Designing a minibinder against a Streptomyces GRAM domain-containing protein

The target was a GRAM domain-containing protein from Streptomyces, and the sequence used may represent just one domain of it.

Target sequence: MSDPEFTATGVRIDRWPRALTRAGKVLIRDGRLHLLTSSDREIDSAPLGAVSAARSWLPGRAATVARMNGTRYRLRIPAGRFLEAVRRARTAVD

The binder was a helical miniprotein of 72 residues.

Starting binder sequence: NLAGKSRDFREDYFILLANVRAAARRRGMSYAGWLEAWVSRQPGFSAQQRETIRLALPDLREDDRERARRNA

Backbone model:
Amino acid sequence: MSDPEFTATGVRIDRWPRALTRAGKVLIRDGRLHLLTSSDREIDSAPLGAVSAARSWLPGRAATVARMNGTRYRLRIPAGRFLEAVRRARTAVD
Amino acid sequence: NLAGKSRDFREDYFILLANVRAAARRRGMSYAGWLEAWVSRQPGFSAQQRETIRLALPDLREDDRERARRNA
């Protein structure tokens, strides 16, 4: 296994109007985005090429969204840090 | 008014309302008062972003009036 290119823990992950976890994990590893619970159970994953990562117009940590597999997730992490990590990981695959 | 807005926009709008209510309650402030003060302090917001966030003011002002009636 490889070290993740990005990891954030203690992340609230929402699928509006529900919070799926208040202490989840967001990983980027081997060109894939993974959303996990605090116990490492997978909520969802997809290749980065199949992920739409964006900053919404909401202020602060509510701004960060990732859409994959037909679901829009809100990831309570700084949008700039997340989007930079996605961009970097996409470039690394090429 | 949410007329002509996408599903994603409406989702974000309701999230904004919830976040403002929670933040204002923690500070003991009116909802509209907190939002106005907070938006004014954000030097990095575009004029469009400020206008978008201010769409919440009528709903928040109504929420404030309702709270005042309950507490009277």

The target's site combined three strand arginines, R67, R72 and R74, with the nonpolar loop residues W16, P17, W57, L58 and P59. All structures and binding outcomes here were predicted by computer, and none was measured in an experiment.

At the start, the binder's first helix faced the arginines with D8, E11 and D12, while its F9, F14, I15 and L16 lay against the target's loops. Binder W38 and F45 touched target P59, and binder Q49, T52 and I53 met target W57. Each variant was built from and compared with the template, meaning the best design so far. Changes always refer to the binder.

1. K5Y+Y31F+Q42R gave a large predicted loss. None of these residues, two in loops and one in the second helix, had steadily touched the target. The variant could not be placed with confidence, and the old contacts offered no explanation.

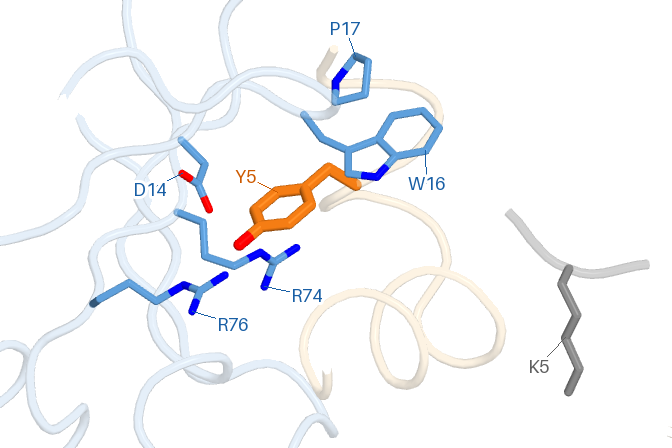
K5Y on the template's pose near target W16 and P17, with the old side chain gray, the new one orange and target residues blue. These views use one predicted model apiece and draw its polar contacts as dashes; the text follows the consensus of the predictions, so the two can differ.

2. G4L+D8E+I15E was expected to reduce affinity sharply. Loop residue G4 had made no lasting contact, but binder D8 had formed salt bridges with target R67 and R72, and binder I15 had rested on target W16, L58 and R74. No reliable pose emerged to show what the longer acid at 8 or the new charge at 15 did.

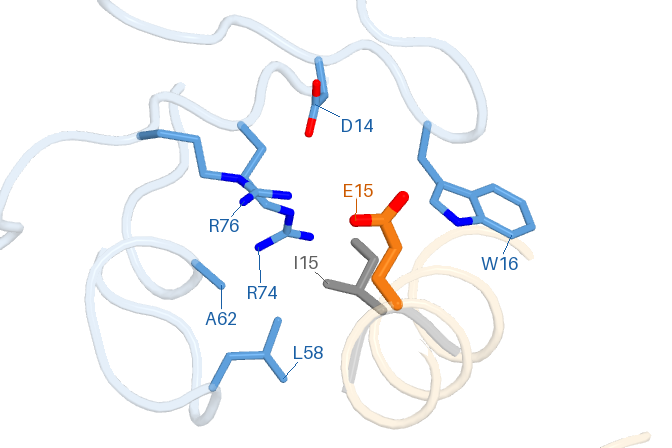
I15E on the template's pose, with target W16, L58 and R74.

3. With D8E+I15E+D63E, predicted affinity fell. The same two interface changes now accompanied one at D63, a third-helix residue with no regular target contact. The binding geometry was again uncertain, and the shared pair could not be separated.

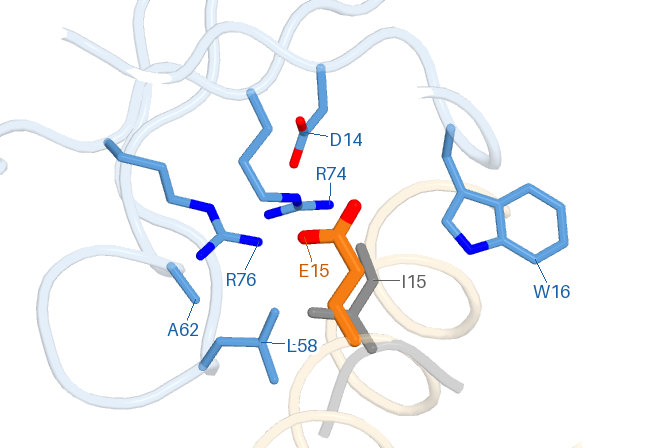
I15E overlaid on the template, with target D14, L58 and R74.

4. The predicted effect of D8E+Y13F+I15E was strongly negative, and no dependable pose was found. Binder Y13, in the first helix, had only grazed target W57. D8E with I15E had now fared poorly in three combinations, which cast suspicion on the pairing without implicating either change alone.

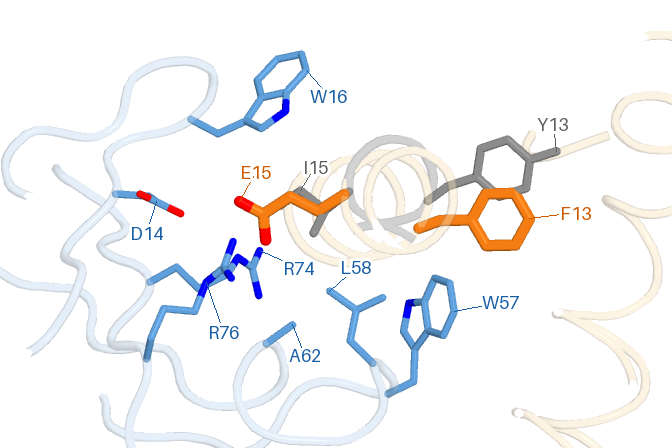
I15E and Y13F on the template's pose, with target W16, W57 and R74.

5. F9Y+D12Y+F45W brought a large predicted loss. Binder F9 had leaned on target W57 and binder F45 on target P59, while binder D12 had bridged target R72 and R74 and touched W57 and L58. The new pose was unresolved, but tyrosine lacks aspartate's negative charge, so losing those bridges was a plausible cause.

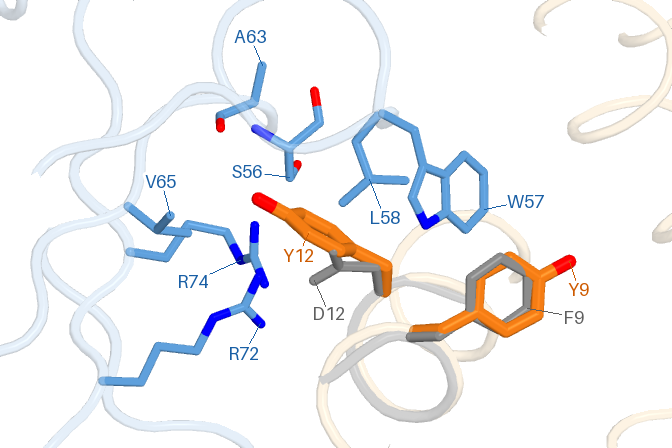
D12Y and F9Y on the template's pose, with target W57, R72 and R74.

6. Predicted affinity dropped steeply with D12F+Q49M+T52M. In the binder's third helix, Q49 had hydrogen-bonded to the backbone of target W57, and T52 had packed against that residue. No convincing complex formed in the model. Methionine is a poor hydrogen-bonding substitute for glutamine, and phenylalanine removed the charge at 12, so lost polar contacts may have contributed.

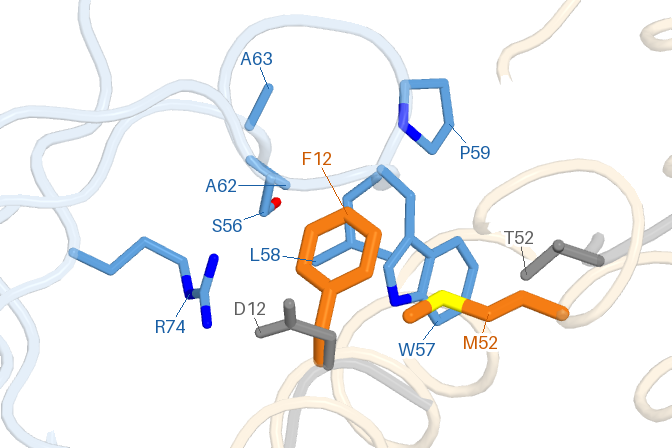
D12F and T52M on the template's pose, with target W57, L58 and R74.

7. D8E+D12W+T52I was expected to reduce affinity greatly, and its placement was uncertain. Position 8 kept its charge and position 52, beside target W57, became more hydrophobic. The most drastic change put a bulky ring where a small acid had met two target arginines, making D12W the likeliest contributor.

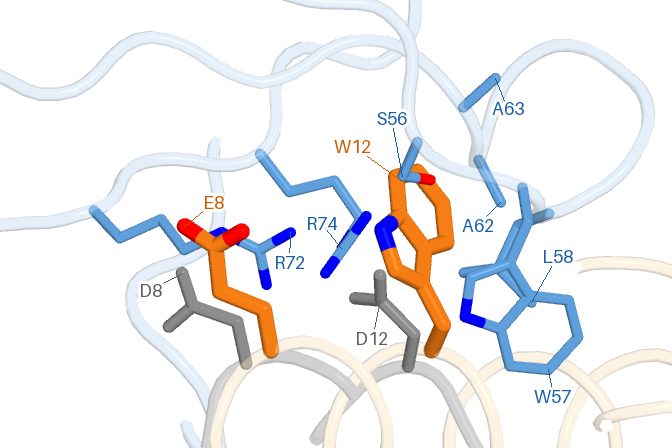
D12W and D8E on the template's pose, with target W57, R72 and R74.

8. For D8Q+D12Y+W38Y, the predicted effect was strongly negative. The variant neutralized two acids facing the target's arginines and shrank the second-helix ring that had touched target P59. Without a trustworthy pose, weaker charge pairing remained only an inference.

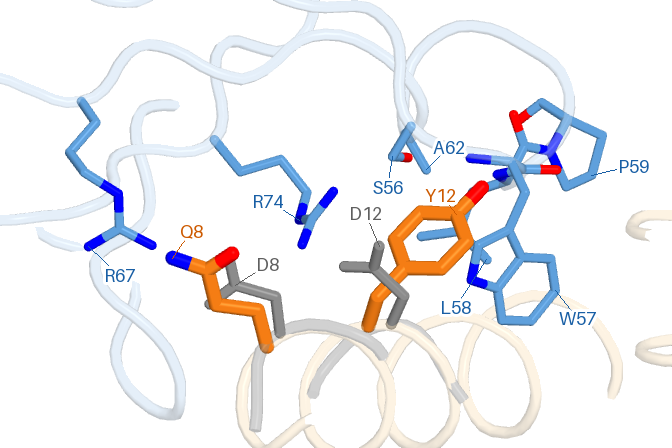
D12Y and D8Q on the template's pose, with target W57, R67 and R74.

9. A large predicted loss followed E11K+Y13F+F14V. Binder E11 had paired with target R72, and both it and binder F14 had packed against target W16, whereas binder Y13 was peripheral. No clear pose resulted. Lysine could have repelled the arginine, and valine would have offered the tryptophan less surface.

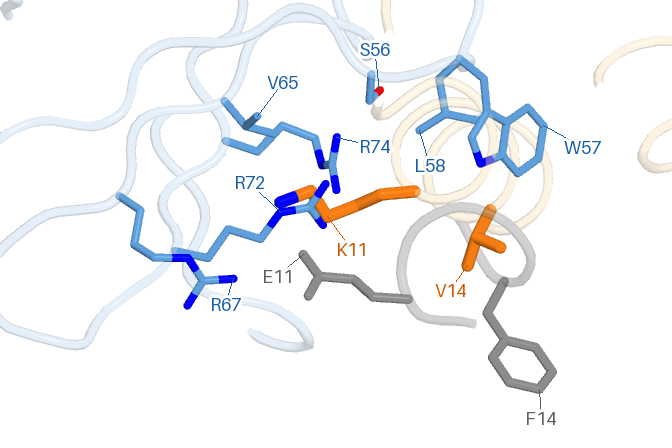
E11K and F14V on the template's pose, with target R67, R72 and R74.

10. D8W+E11D+D12I lowered predicted affinity. Of the three first-helix acids that had bridged to target arginines, two became hydrophobic and the other was shortened. The pose was again doubtful, but the outcome fitted a need for negative charge on this face.

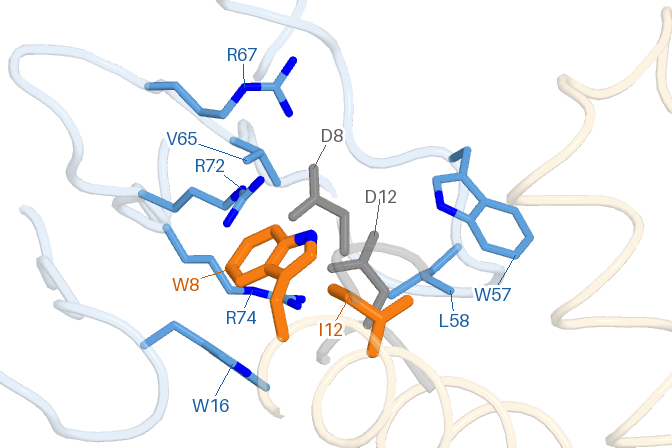
D12I and D8W, with target W57, R67, R72 and R74.

11. I15E+Q42R+T52I gave a large predicted gain and became the template. Binder R42 reached from its loop to hydrogen-bond with the backbone of target W57, and binder I52 kept the packing on W57 with a more hydrophobic side chain. Binder E15 still touched target L58 and R74, but left W16 and sat near the like-charged target D14. Elsewhere, binder R7 gained packing and a backbone hydrogen bond at target W16, and binder D12 gained a hydrogen bond to target W57 while leaving L58. Binder F9 and L16 came off that tryptophan. A better grip on W57 may have helped, but each change had already appeared in a losing variant, so the credit belonged to the combination.

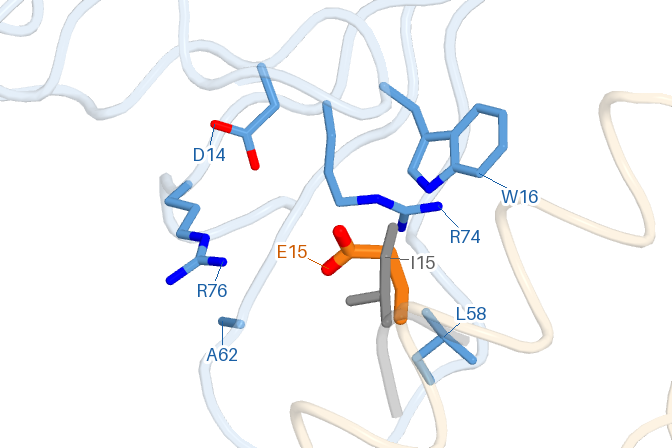
I15E, with target D14, W16, L58 and R74.

12. With W34Y+R42V+I52E, predicted affinity fell steeply and no pose could be trusted. In the template, binder W34 had rested on target P59, while binder R42 and I52 had held target W57. Valine's side chain cannot donate a hydrogen bond, and glutamate put a charge against a largely nonpolar ring, so the hold on this loop probably suffered.

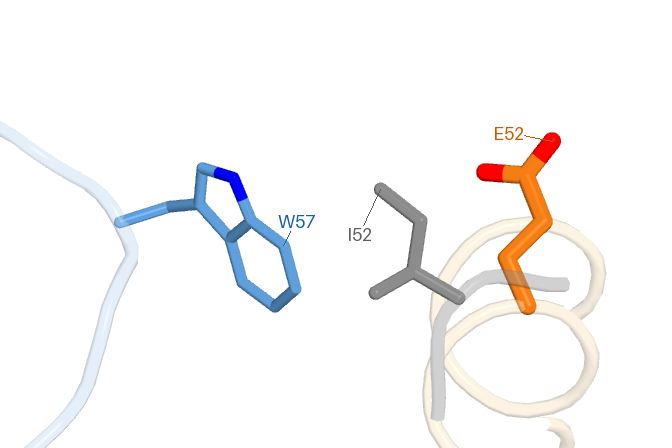
I52E on the template's pose, with target W57.

13. R7E+D8E+E15K left predicted affinity about the same, and the template was kept. Binder E7 lost the arginine's contacts with target W16, while binder E8 retained the bridges to target R67 and R72. Binder K15 formed a salt bridge with target D14 but came near the positive target R12, still packing on L58 and R74. Binder D12 lost its packing on target W57. Gains and losses may have cancelled, and glutamate at 8 was evidently tolerable in this setting.

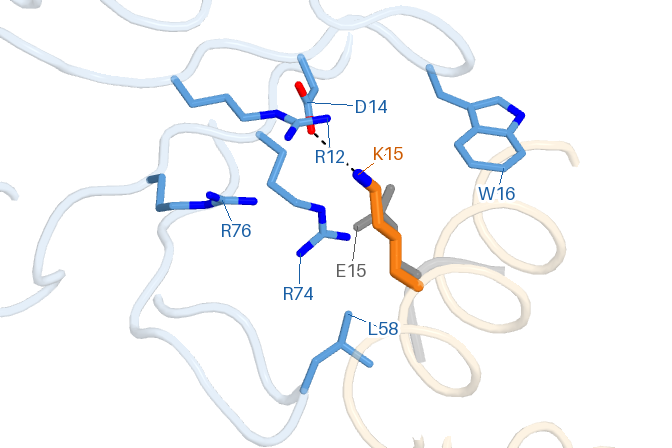
E15K, with target R12, D14, L58 and R74.

14. R7L+D12Q+W38S produced a large predicted loss. Binder L7 let go of target W16, and binder S38 only brushed target P59, where tryptophan had covered both P59 and W57. Binder Q12 kept the hydrogen bond to target W57 but lost its packing there and the bridges to R72 and R74. Binder E15 picked up those arginines and W16, while binder D8 and E11 shed some contacts. The substitute bridges apparently could not make up for the missing aspartate and ring.

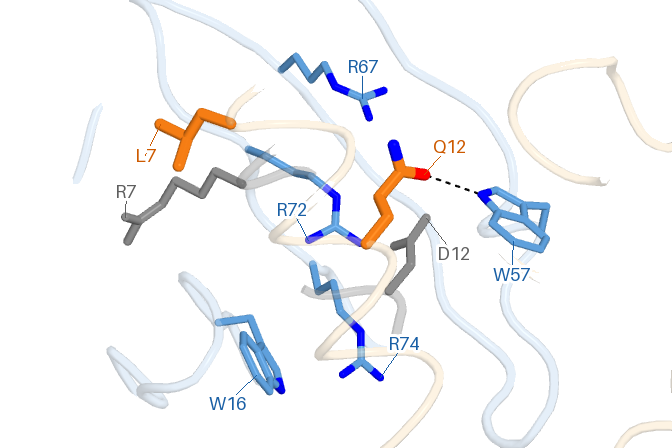
D12Q and R7L, with target W16, W57, R72 and R74.

15. E15T+Y31F+I53V was expected to enhance affinity and was carried forward as the template. Binder T15 preserved the packing on target L58 and R74 without placing a negative charge beside target D14. Binder V53 stayed against target W57, and binder F31 remained out of steady contact. Relief of repulsion was a reasonable explanation, though no variant isolated it. The gain came despite binder D8 losing its bridge to target R72 and binder D12 its packing on target W57.

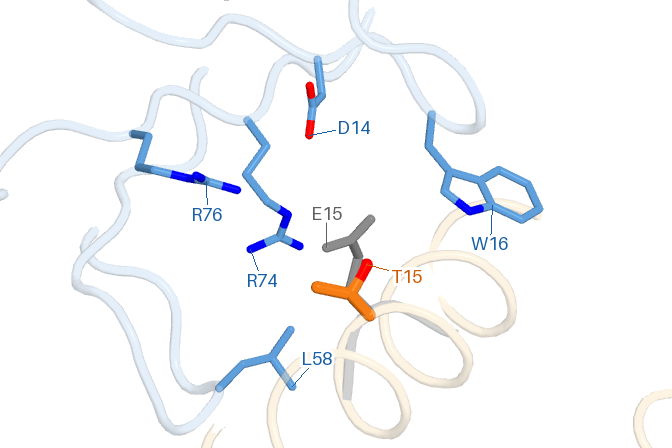
E15T, with target D14, L58 and R74.

16. T15I+N19L+R61A had essentially no predicted effect, so the template stood. Binder I15 added packing on target W16, while binder L19, also in the first helix, still touched target P59 but lost asparagine's hydrogen bond to its backbone. Position 61 made no steady contact either way. Binder D8 and D12 recovered the contacts just lost, and binder R7 stopped packing on target W16. These exchanges seemed to balance.

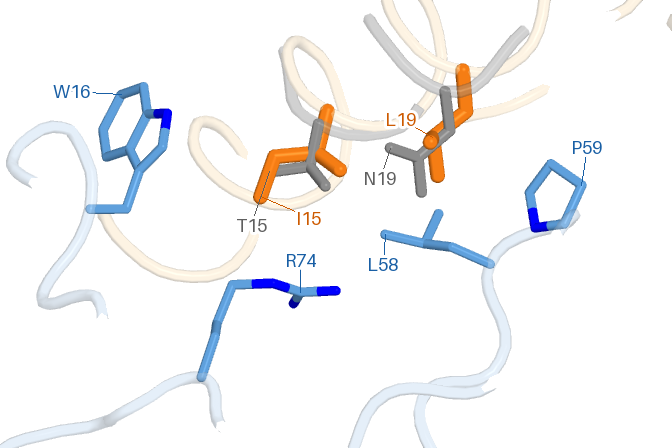
T15I and N19L, with target W16, L58, P59 and R74.

17. Predicted affinity fell sharply with L16W+F45Y+Q49V. Binder L16 had fitted against target L58 and P59, and binder F45 and Q49 against target W57. The variant had no well-defined pose. Tryptophan at 16 may have crowded the loop, although either change around W57 could also have mattered.

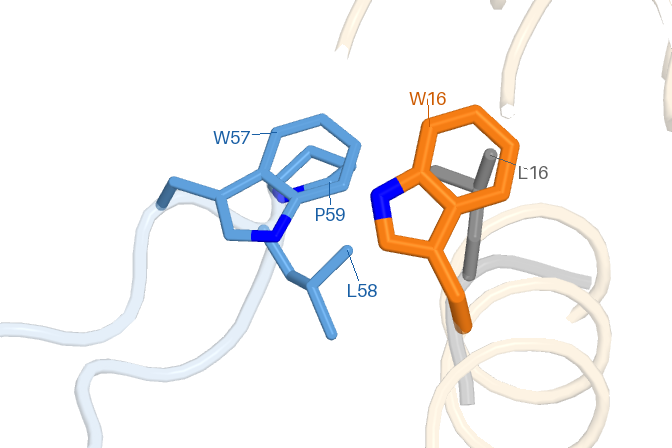
L16W on the template's pose, with target W57, L58 and P59.

18. The predicted effect of E11D+R42P+Q49H was negative. Binder D11 kept the bridges to target R72 and R74 and the contact with W16, but no longer packed on R72. Binder P42 lost what had become only a glancing contact with target W57, while binder H49 added a hydrogen bond to it. Binder D8, R10 and D12 also gained contacts, so the interface did not readily explain the loss. Proline may have constrained the binder's loop unfavorably.

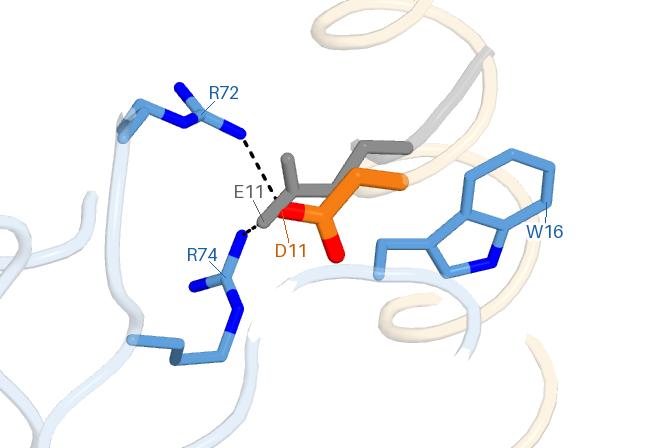
E11D, with target W16, R72 and R74.

The best design was variant 15, which differed from the start by I15T+Y31F+Q42R+T52I+I53V. Its interface was modelled with confidence, and its predicted affinity was far above the starting binder's.

Final binder sequence: NLAGKSRDFREDYFTLLANVRAAARRRGMSFAGWLEAWVSRRPGFSAQQREIVRLALPDLREDDRERARRNA

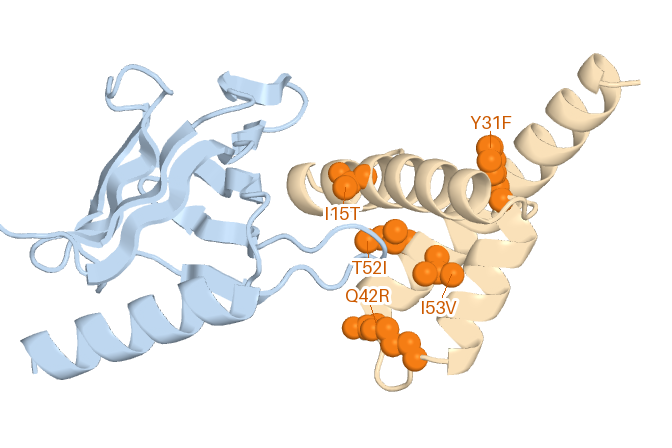
The final complex, with the target pale blue, the binder pale orange and side chains that differ from the start as orange spheres.

The predictions favored a binder that met target R67, R72 and R74 with acids at 8, 11 and 12. Aspartate at 12 had the strongest support, since every variant replacing it lost ground, though always alongside other changes. Position 15, between target D14, L58 and R74, accepted several side chains, and the best design used a small, neutral threonine.

They also favored close, mostly nonpolar packing around the target's W57 to P59 loop, supplied by binder L16, W34, W38, F45, I52 and V53, with help from the polar N19 and Q49. Binder R7 and F14 covered target W16. Arginine at 42 arrived with the largest gain, although its hydrogen bond did not persist. The changes to avoid, judging from these combinations, were removing the charge at 12, reversing it at 11, enlarging L16, shrinking the aromatic rings and placing an acid at 52 against target W57.